# Tuning a nanobody against ribosomal protein bL21

The target was bL21, a protein of the large ribosomal subunit, from Similichlamydia. The binding site lay almost entirely on its β-strands, where charged and hydrophobic side chains sit close together.

Target sequence, possibly a single domain: MDLAYAVARTGGKQYKFEPGHYVDVELLGAESGQTLELCDVLAIRENGGKLVLGSPFIPGAKVVVRVLGSVAGEKLIFFRYKRRKRCRRRLGHRQKYSRIEVLEIVRG

Starting nanobody: QVQLQESGGGLVQAGGSLRLSCAASGSIDSPATWGWYRQAPGKQREFVAISDKTYDRAAGSVKGRFTISRDNAKNTVYLQMNSLEPEDTAVYYCNVSVDYDRYWGQGTQVTVSA

In silico complex, binder last:
Amino acid sequence: MDLAYAVARTGGKQYKFEPGHYVDVELLGAESGQTLELCDVLAIRENGGKLVLGSPFIPGAKVVVRVLGSVAGEKLIFFRYKRRKRCRRRLGHRQKYSRIEVLEIVRG
Amino acid sequence: QVQLQESGGGLVQAGGSLRLSCAASGSIDSPATWGWYRQAPGKQREFVAISDKTYDRAAGSVKGRFTISRDNAKNTVYLQMNSLEPEDTAVYYCNVSVDYDRYWGQGTQVTVSA
């Protein structure tokens, strides 16, 4: 396949997808093991260096992915040294993501 | 817990066909996703074909030549490889995913001579 990577949007965010790589994206409503096609493809880089851009999406383009499961994101902890009483307001929360395997990129 | 055994590899002339099989030992309690991957010498392992409960797909490089199928009653997945080319030479691995667990076979060598 002559495609190096694609940039596609899911969950309101953009990600770079390379075949054979894992990507953590905004939590999808899919089961572990499910295969999905992401159709909001903004750009495709060909292995020859050519960049194909959408306007805003490339018609017919897809990123084929397999959902591996959900993973927890990095913990964010904020402290306000000016007011110590407020330093524990939001301790311990984690954002969840879907981990996916990129199977291939299809140019429409 | 699940062990996979590939079979059907071998040496074949270009233009020929092979059928790979992969049988799982043990019980698979939920719908499984089956896959075939391959690794040529000096290259990274690449996706060849996948079958989940609603979706079958072969990679673009082998589309029209390779077909994945499965027999859930026998816990077996197959890869029918037609019109083989020397670039198809690789070790072929089967994979099954159940929930978050992934199991791999030991691989079977496929060699396509010109």

Numbering runs sequentially along each chain, without an antibody scheme. The site included the target's R66, hydrophobic V64, L68 and L103, and acidic E37, E101 and E104. Every structure and binding outcome here comes from computation, not experiment. Each round began from the best design so far, called the template.

## Round 1: S97L

The binder's S97, in CDR3, hydrogen-bonded to target R66. Predicted binding strength for S97L was higher than for the starting design, making it the new template.

Leucine gave up the bond and packed against target L68, while binder T33 lost its packing against R66. Covering a hydrophobic neighbor was probably worth more than the serine's polar contact.

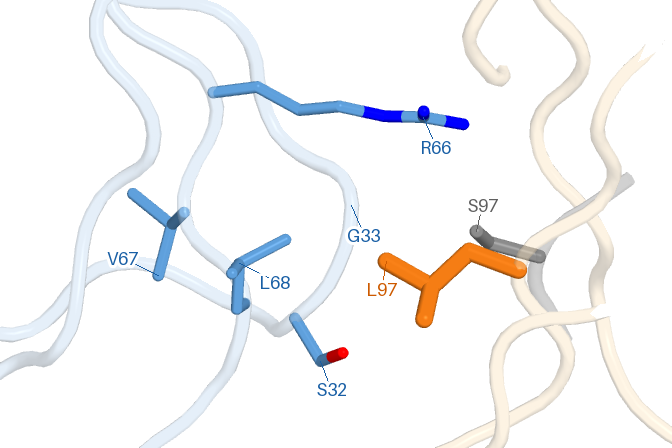
S97L near target R66 and L68, with the old side chain gray, the new one orange and target residues blue. Here and below, any dashes link polar atoms that lie close in one sampled model; the text follows the consensus of the predictions, so the two can differ.

## Round 2: I50W/R57Q

In CDR2, I50 rested against target R66 and L103, while R57 formed salt bridges with target E37 and E104 and touched V64. With I50W/R57Q, the modelled association deteriorated sharply.

No reliable pose emerged. Tryptophan may have crowded the interface, and glutamine removed a positive charge, but their effects could not be separated.

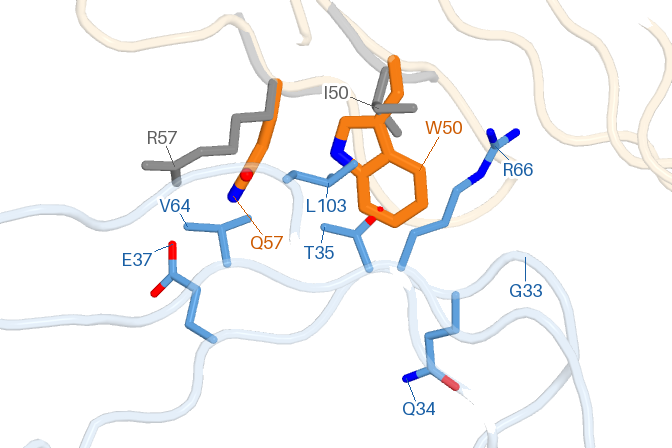
I50W/R57Q overlaid on the template's pose, near target E37, R66 and L103.

## Round 3: D52E

CDR2's D52 hydrogen-bonded to both the backbone and side chain of target T35. The predicted effect of D52E on affinity was severely detrimental.

The variant could not be placed with confidence. Glutamate keeps the charge but adds a carbon, suggesting that these bonds depend on precise reach.

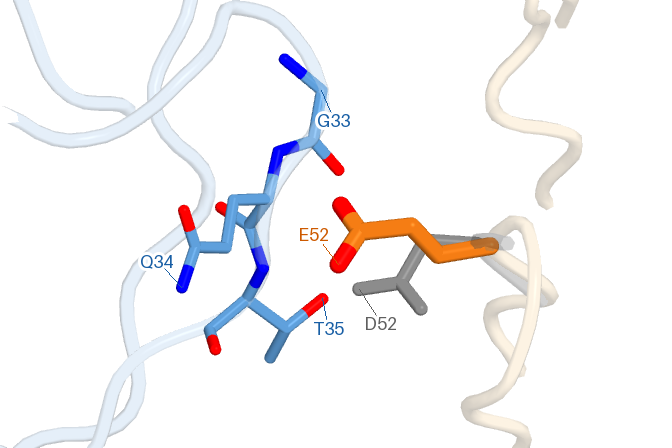
D52E overlaid on the template's pose, beside target G33, Q34 and T35.

## Round 4: Y55R

Y55, also in CDR2, only grazed target T35. The binder with Y55R was predicted to roughly match the template, which stayed in place.

Arginine made equally little contact, and binder R57 lost its salt bridge to target E104. The new charge apparently found no partner, despite target E37 nearby.

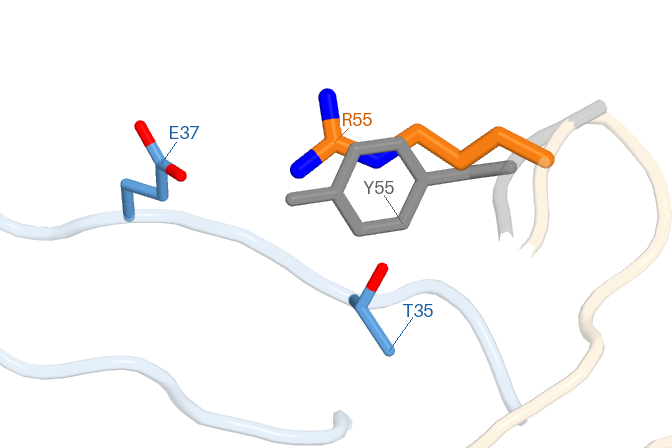
Y55R beside target T35 and E37.

## Round 5: T33I/Y100F

CDR1's T33 packed against target G33 and bonded to R66 through both backbone and side chain. CDR3's Y100 lay against target S32 and G69. The computed verdict on T33I/Y100F was strongly detrimental.

The binder had no dependable pose. Both replacements removed a hydroxyl, and the one bonded to R66 seems the likelier loss, though neither was tested alone.

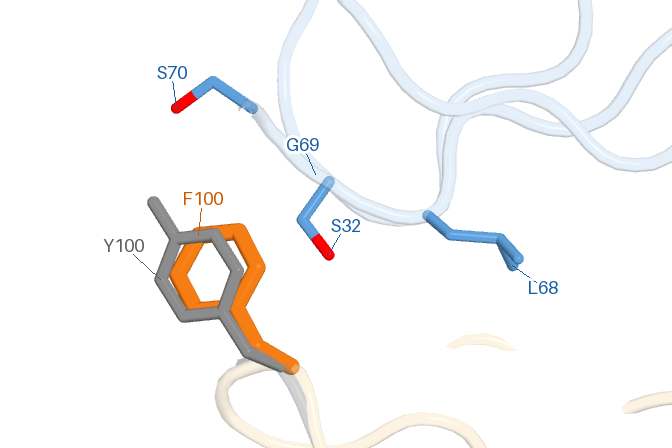
Y100F overlaid on the template's pose, near target S32 and G69.

## Round 6: N95Y

N95, in CDR3, hydrogen-bonded to target R66. For N95Y, the model indicated greatly impaired binding.

Its placement became uncertain. A large ring probably could not fit where the compact amide had met the arginine.

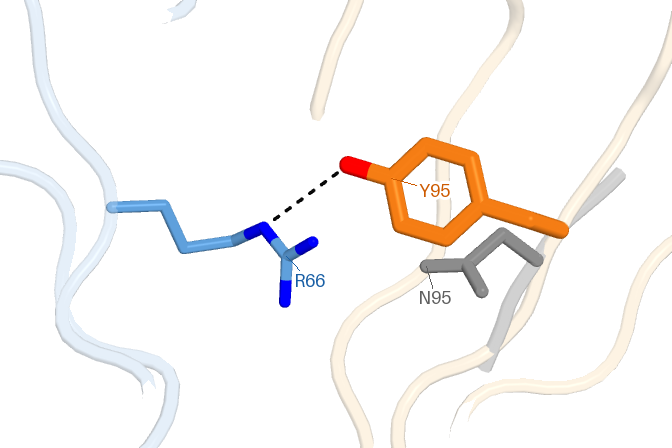
N95Y beside target R66.

## Round 7: I50Y/Y100W

This pair enlarged I50, which contacted target R66 and L103, and Y100, which contacted target S32 and G69. Predicted binding strength for I50Y/Y100W fell far below the template's.

No convincing complex formed in the model. Both aromatic replacements at position 50 had now fared badly, hinting at limited room, but each had a companion that could have been responsible.

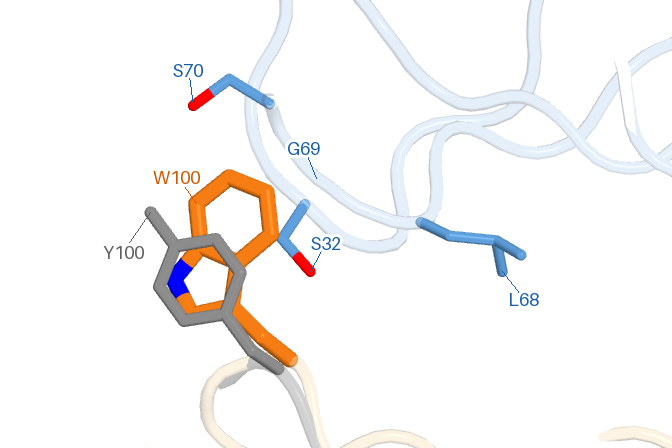
Y100W overlaid on the template's pose, near target S32, L68 and G69.

## Round 8: R57W

The binder's R57 bridged target E37 and E104 and leaned on V64. With R57W, the predicted association weakened.

Tryptophan packed against target V64 and V106 but bonded to neither glutamate. The extra hydrophobic contact apparently did not repay the lost polar ones.

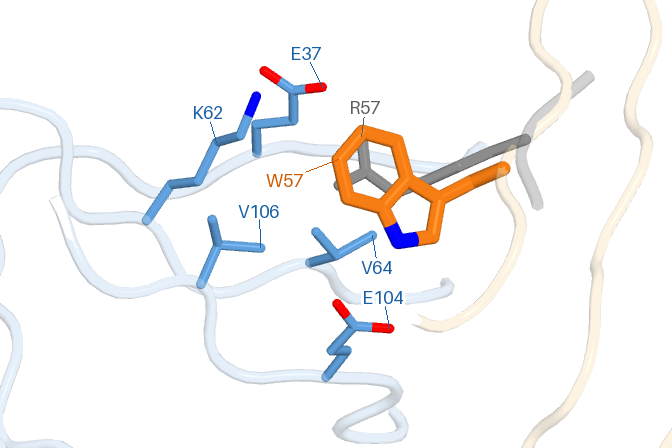
R57W among target E37, V64, E104 and V106.

## Round 9: R57N

Here the same arginine, with its two salt bridges and V64 contact, became a short amide. The expected effect of R57N on affinity was heavily detrimental.

There was no trustworthy pose. Asparagine was probably too short either to reach the target's glutamates or to cover its valine.

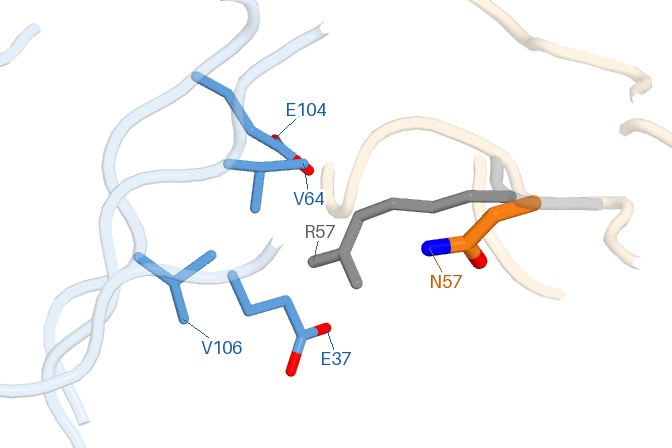
R57N overlaid on the template's pose, near target E37, V64 and E104.

## Round 10: R57Y

Tyrosine next took over R57's place among target E37, V64 and E104. The binder with R57Y performed about like the template in the prediction, and arginine was retained.

Tyrosine packed against target V64 and E104 and hydrogen-bonded to E104. Elsewhere, binder T33 lost its backbone bond to target R66, and F47 its packing against E104. Position 57 seemed to need length and a bond to the acidic patch more than charge itself.

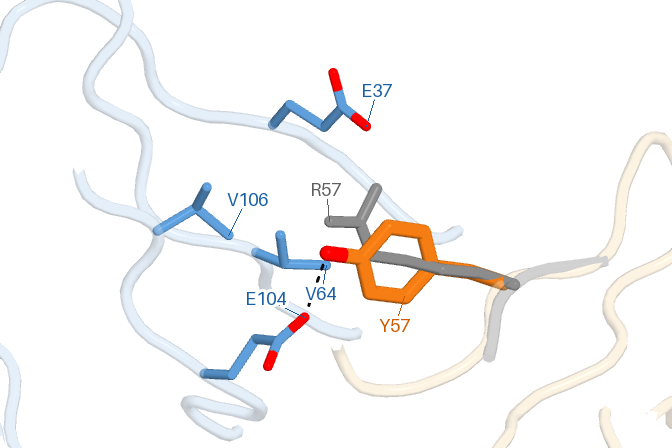
R57Y among target E37, V64 and E104.

## Round 11: A59P/L97Q

CDR2's A59 brushed target E104, and L97 packed against target L68. The computed verdict on A59P/L97Q was very unfavorable.

The pose was left unresolved. Glutamine may have spoiled the hydrophobic contact, or proline may have distorted the backbone beside binder G60, which bonded to E104 in the starting design.

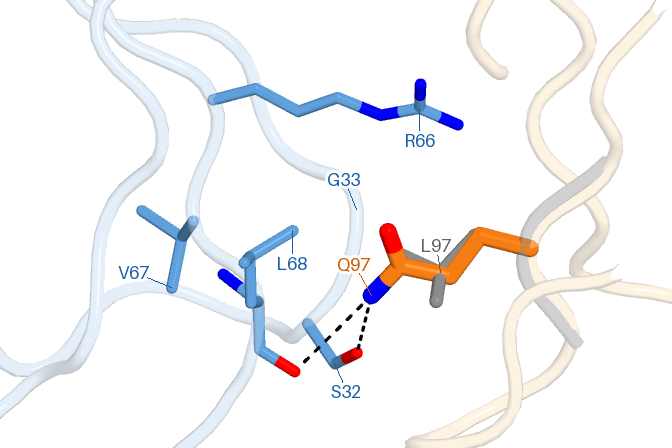
L97Q near target R66 and L68.

## Round 12: G35W

G35, in CDR1, made only faint contact with target R66. The model indicated severely impaired binding for G35W.

No credible arrangement was found. Light contact from a glycine need not mean spare room, and tryptophan probably intruded on space that R66 or neighboring binder residues needed.

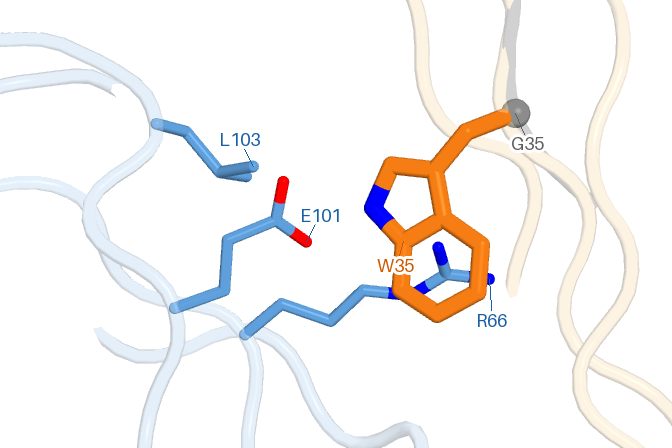
G35W overlaid on the template's pose, near target R66, E101 and L103.

## Round 13: D52N

This replacement turned D52, with its two hydrogen bonds to target T35, into an amide. Predicted binding strength for D52N was far lower than for the template.

The binder could not be positioned reliably. Asparagine keeps the length but swaps an accepting oxygen for a donating group. Together with D52E, this suggested that both the reach and the carboxylate mattered.

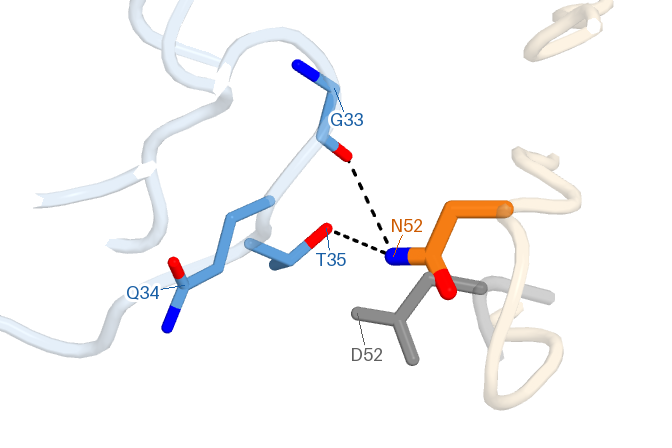
D52N beside target G33, Q34 and T35.

## Round 14: R102H

CDR3's R102 hydrogen-bonded to target Y22 and formed a salt bridge with E101, but sat near the like-charged R66. With R102H, the modelled association deteriorated.

Histidine only skimmed target Y22, R66 and L68. It may have offered too little in exchange for the lost bonds, although this did not establish that arginine was required.

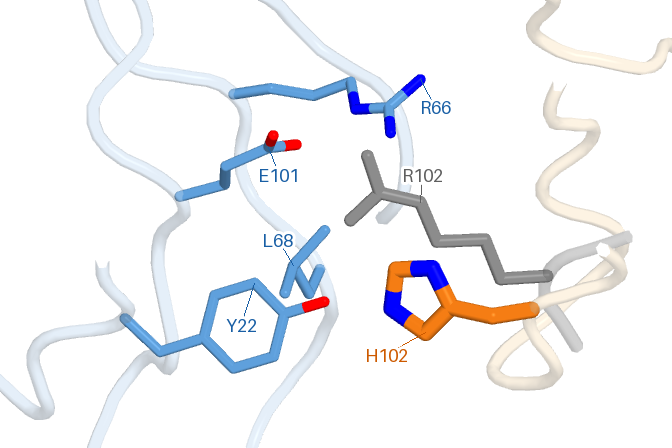
R102H among target Y22, R66, L68 and E101.

## Round 15: T33S

The binder's T33 touched target G33 and made two hydrogen bonds to R66. The predicted effect of T33S on affinity was beneficial, and the variant became the template.

Serine kept all three contacts. Binder R102 gained packing against target L68, lost its bond to Y22 and no longer sat close to R66, while binder K53 lost a salt bridge to target E31. Dropping a methyl may have let the interface settle, but the contacts offer no clear explanation.

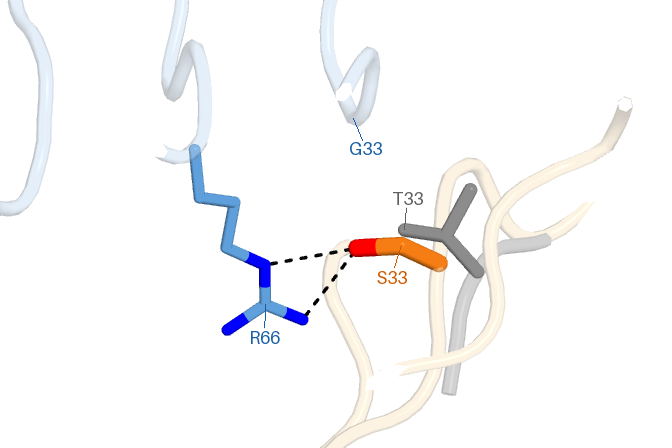
T33S beside target G33 and R66.

## Round 16: Y55F

In this template, Y55 hydrogen-bonded to the backbone of target T35. The binder with Y55F was expected to bind about as well as the template and was not adopted.

Phenylalanine made no persistent target contact. As with Y55R, the result suggested that this position contributed little.

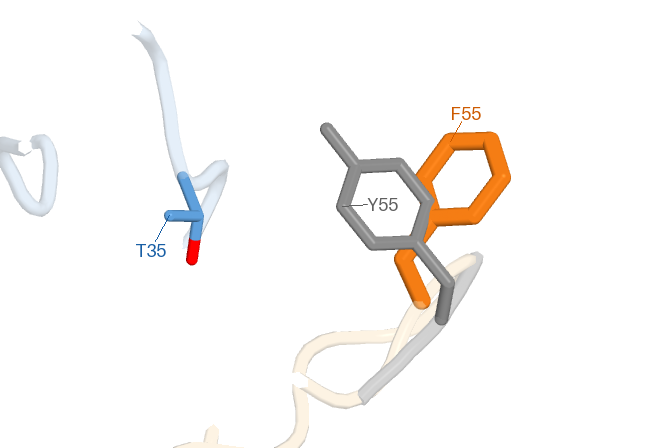
Y55F beside target T35.

## Round 17: S33E/G35F

Binder S33 touched target G33 and bonded twice to R66, which G35 barely reached. The computed verdict on S33E/G35F was strongly detrimental.

No clear pose resulted. Glutamate could in principle pair with R66, but both replacements added bulk around it. Crowding would fit the G35W result, though either could be responsible.

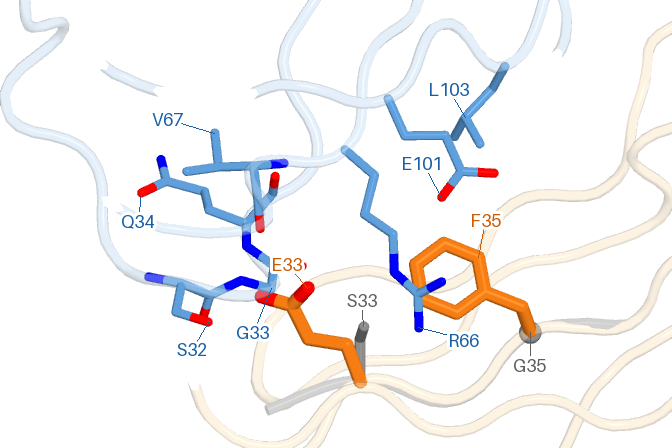
S33E/G35F overlaid on the template's pose, near target G33, R66 and L103.

## Round 18: A59H/R102L

A59 lightly touched target E104, while R102 packed against target L68 and formed a salt bridge with E101. The model indicated improved binding for A59H/R102L, which became the template.

Histidine packed against target E104, a contact that binder F47 lost, and leucine only grazed target Y22 and R66. The salt bridge was therefore dispensable in this combination. Better coverage of E104 or less positive charge near R66 might explain the gain, but neither replacement was isolated.

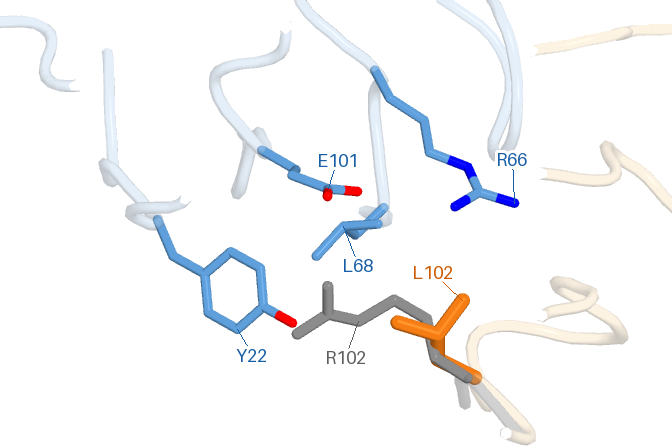
R102L among target Y22, R66, L68 and E101.

## Round 19: D52Q/V96W

D52 held its two bonds to target T35, and CDR3's V96 had marginal contact with target R66. Predicted binding strength for D52Q/V96W was far below the template's.

Glutamine packed against target G33 and Q34 but kept only the backbone bond to T35, and tryptophan found no lasting target contact. Binder S33 lost its backbone bond to R66, although K53 regained target E31 and L102 packed against Y22. The drop fitted the earlier sensitivity at position 52, but V96W may have contributed.

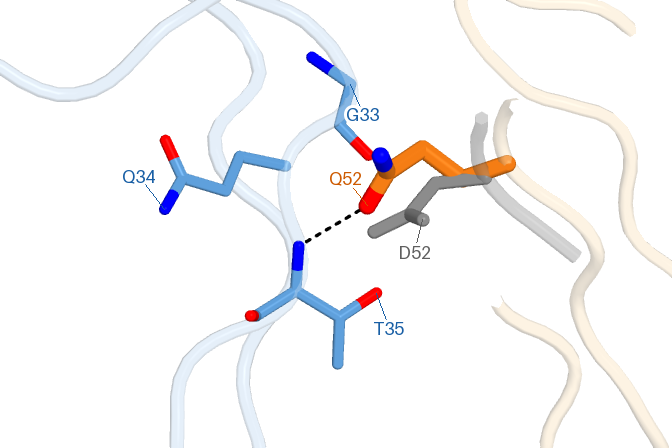
D52Q beside target G33, Q34 and T35.

## What this target wants

The best design carried T33S/A59H/S97L/R102L. It had a confidently modelled interface and was predicted to bind far better than the starting nanobody.

Final sequence: QVQLQESGGGLVQAGGSLRLSCAASGSIDSPASWGWYRQAPGKQREFVAISDKTYDRAHGSVKGRFTISRDNAKNTVYLQMNSLEPEDTAVYYCNVLVDYDLYWGQGTQVTVSA

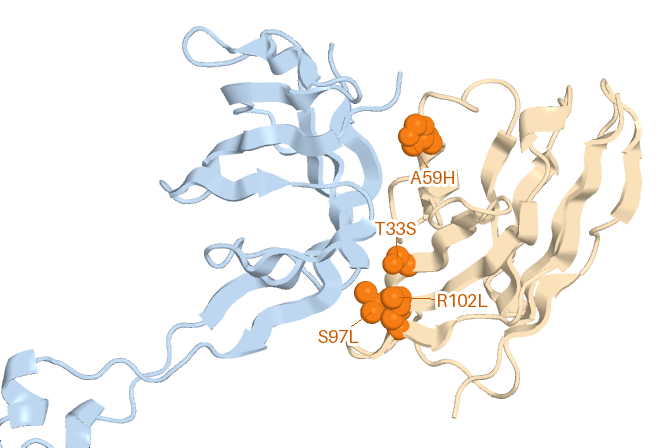
The final complex, with the target pale blue, the binder pale orange and side chains changed from the start as orange spheres.

The predictions favor compact polar residues around target R66, with binder S33 and N95 supplying hydrogen bonds and G35 leaving room. They favor aspartate at binder position 52, facing target T35, and a long side chain at 57, arginine or tyrosine, that can cover V64 and bond to the acidic patch.

Hydrophobic contacts complete the modelled interface: binder L97 against target L68, and I50 and F47 against L103. Binder Y37 bonds to target R66 and E101, G60 bonds to E104, and Y100 rests on S32 and G69. H59 and L102 are supported only as a pair, while position 55 appears tolerant.

The predictions argue against bulky rings near target R66, even conservative replacements of binder D52, and a short side chain at position 57.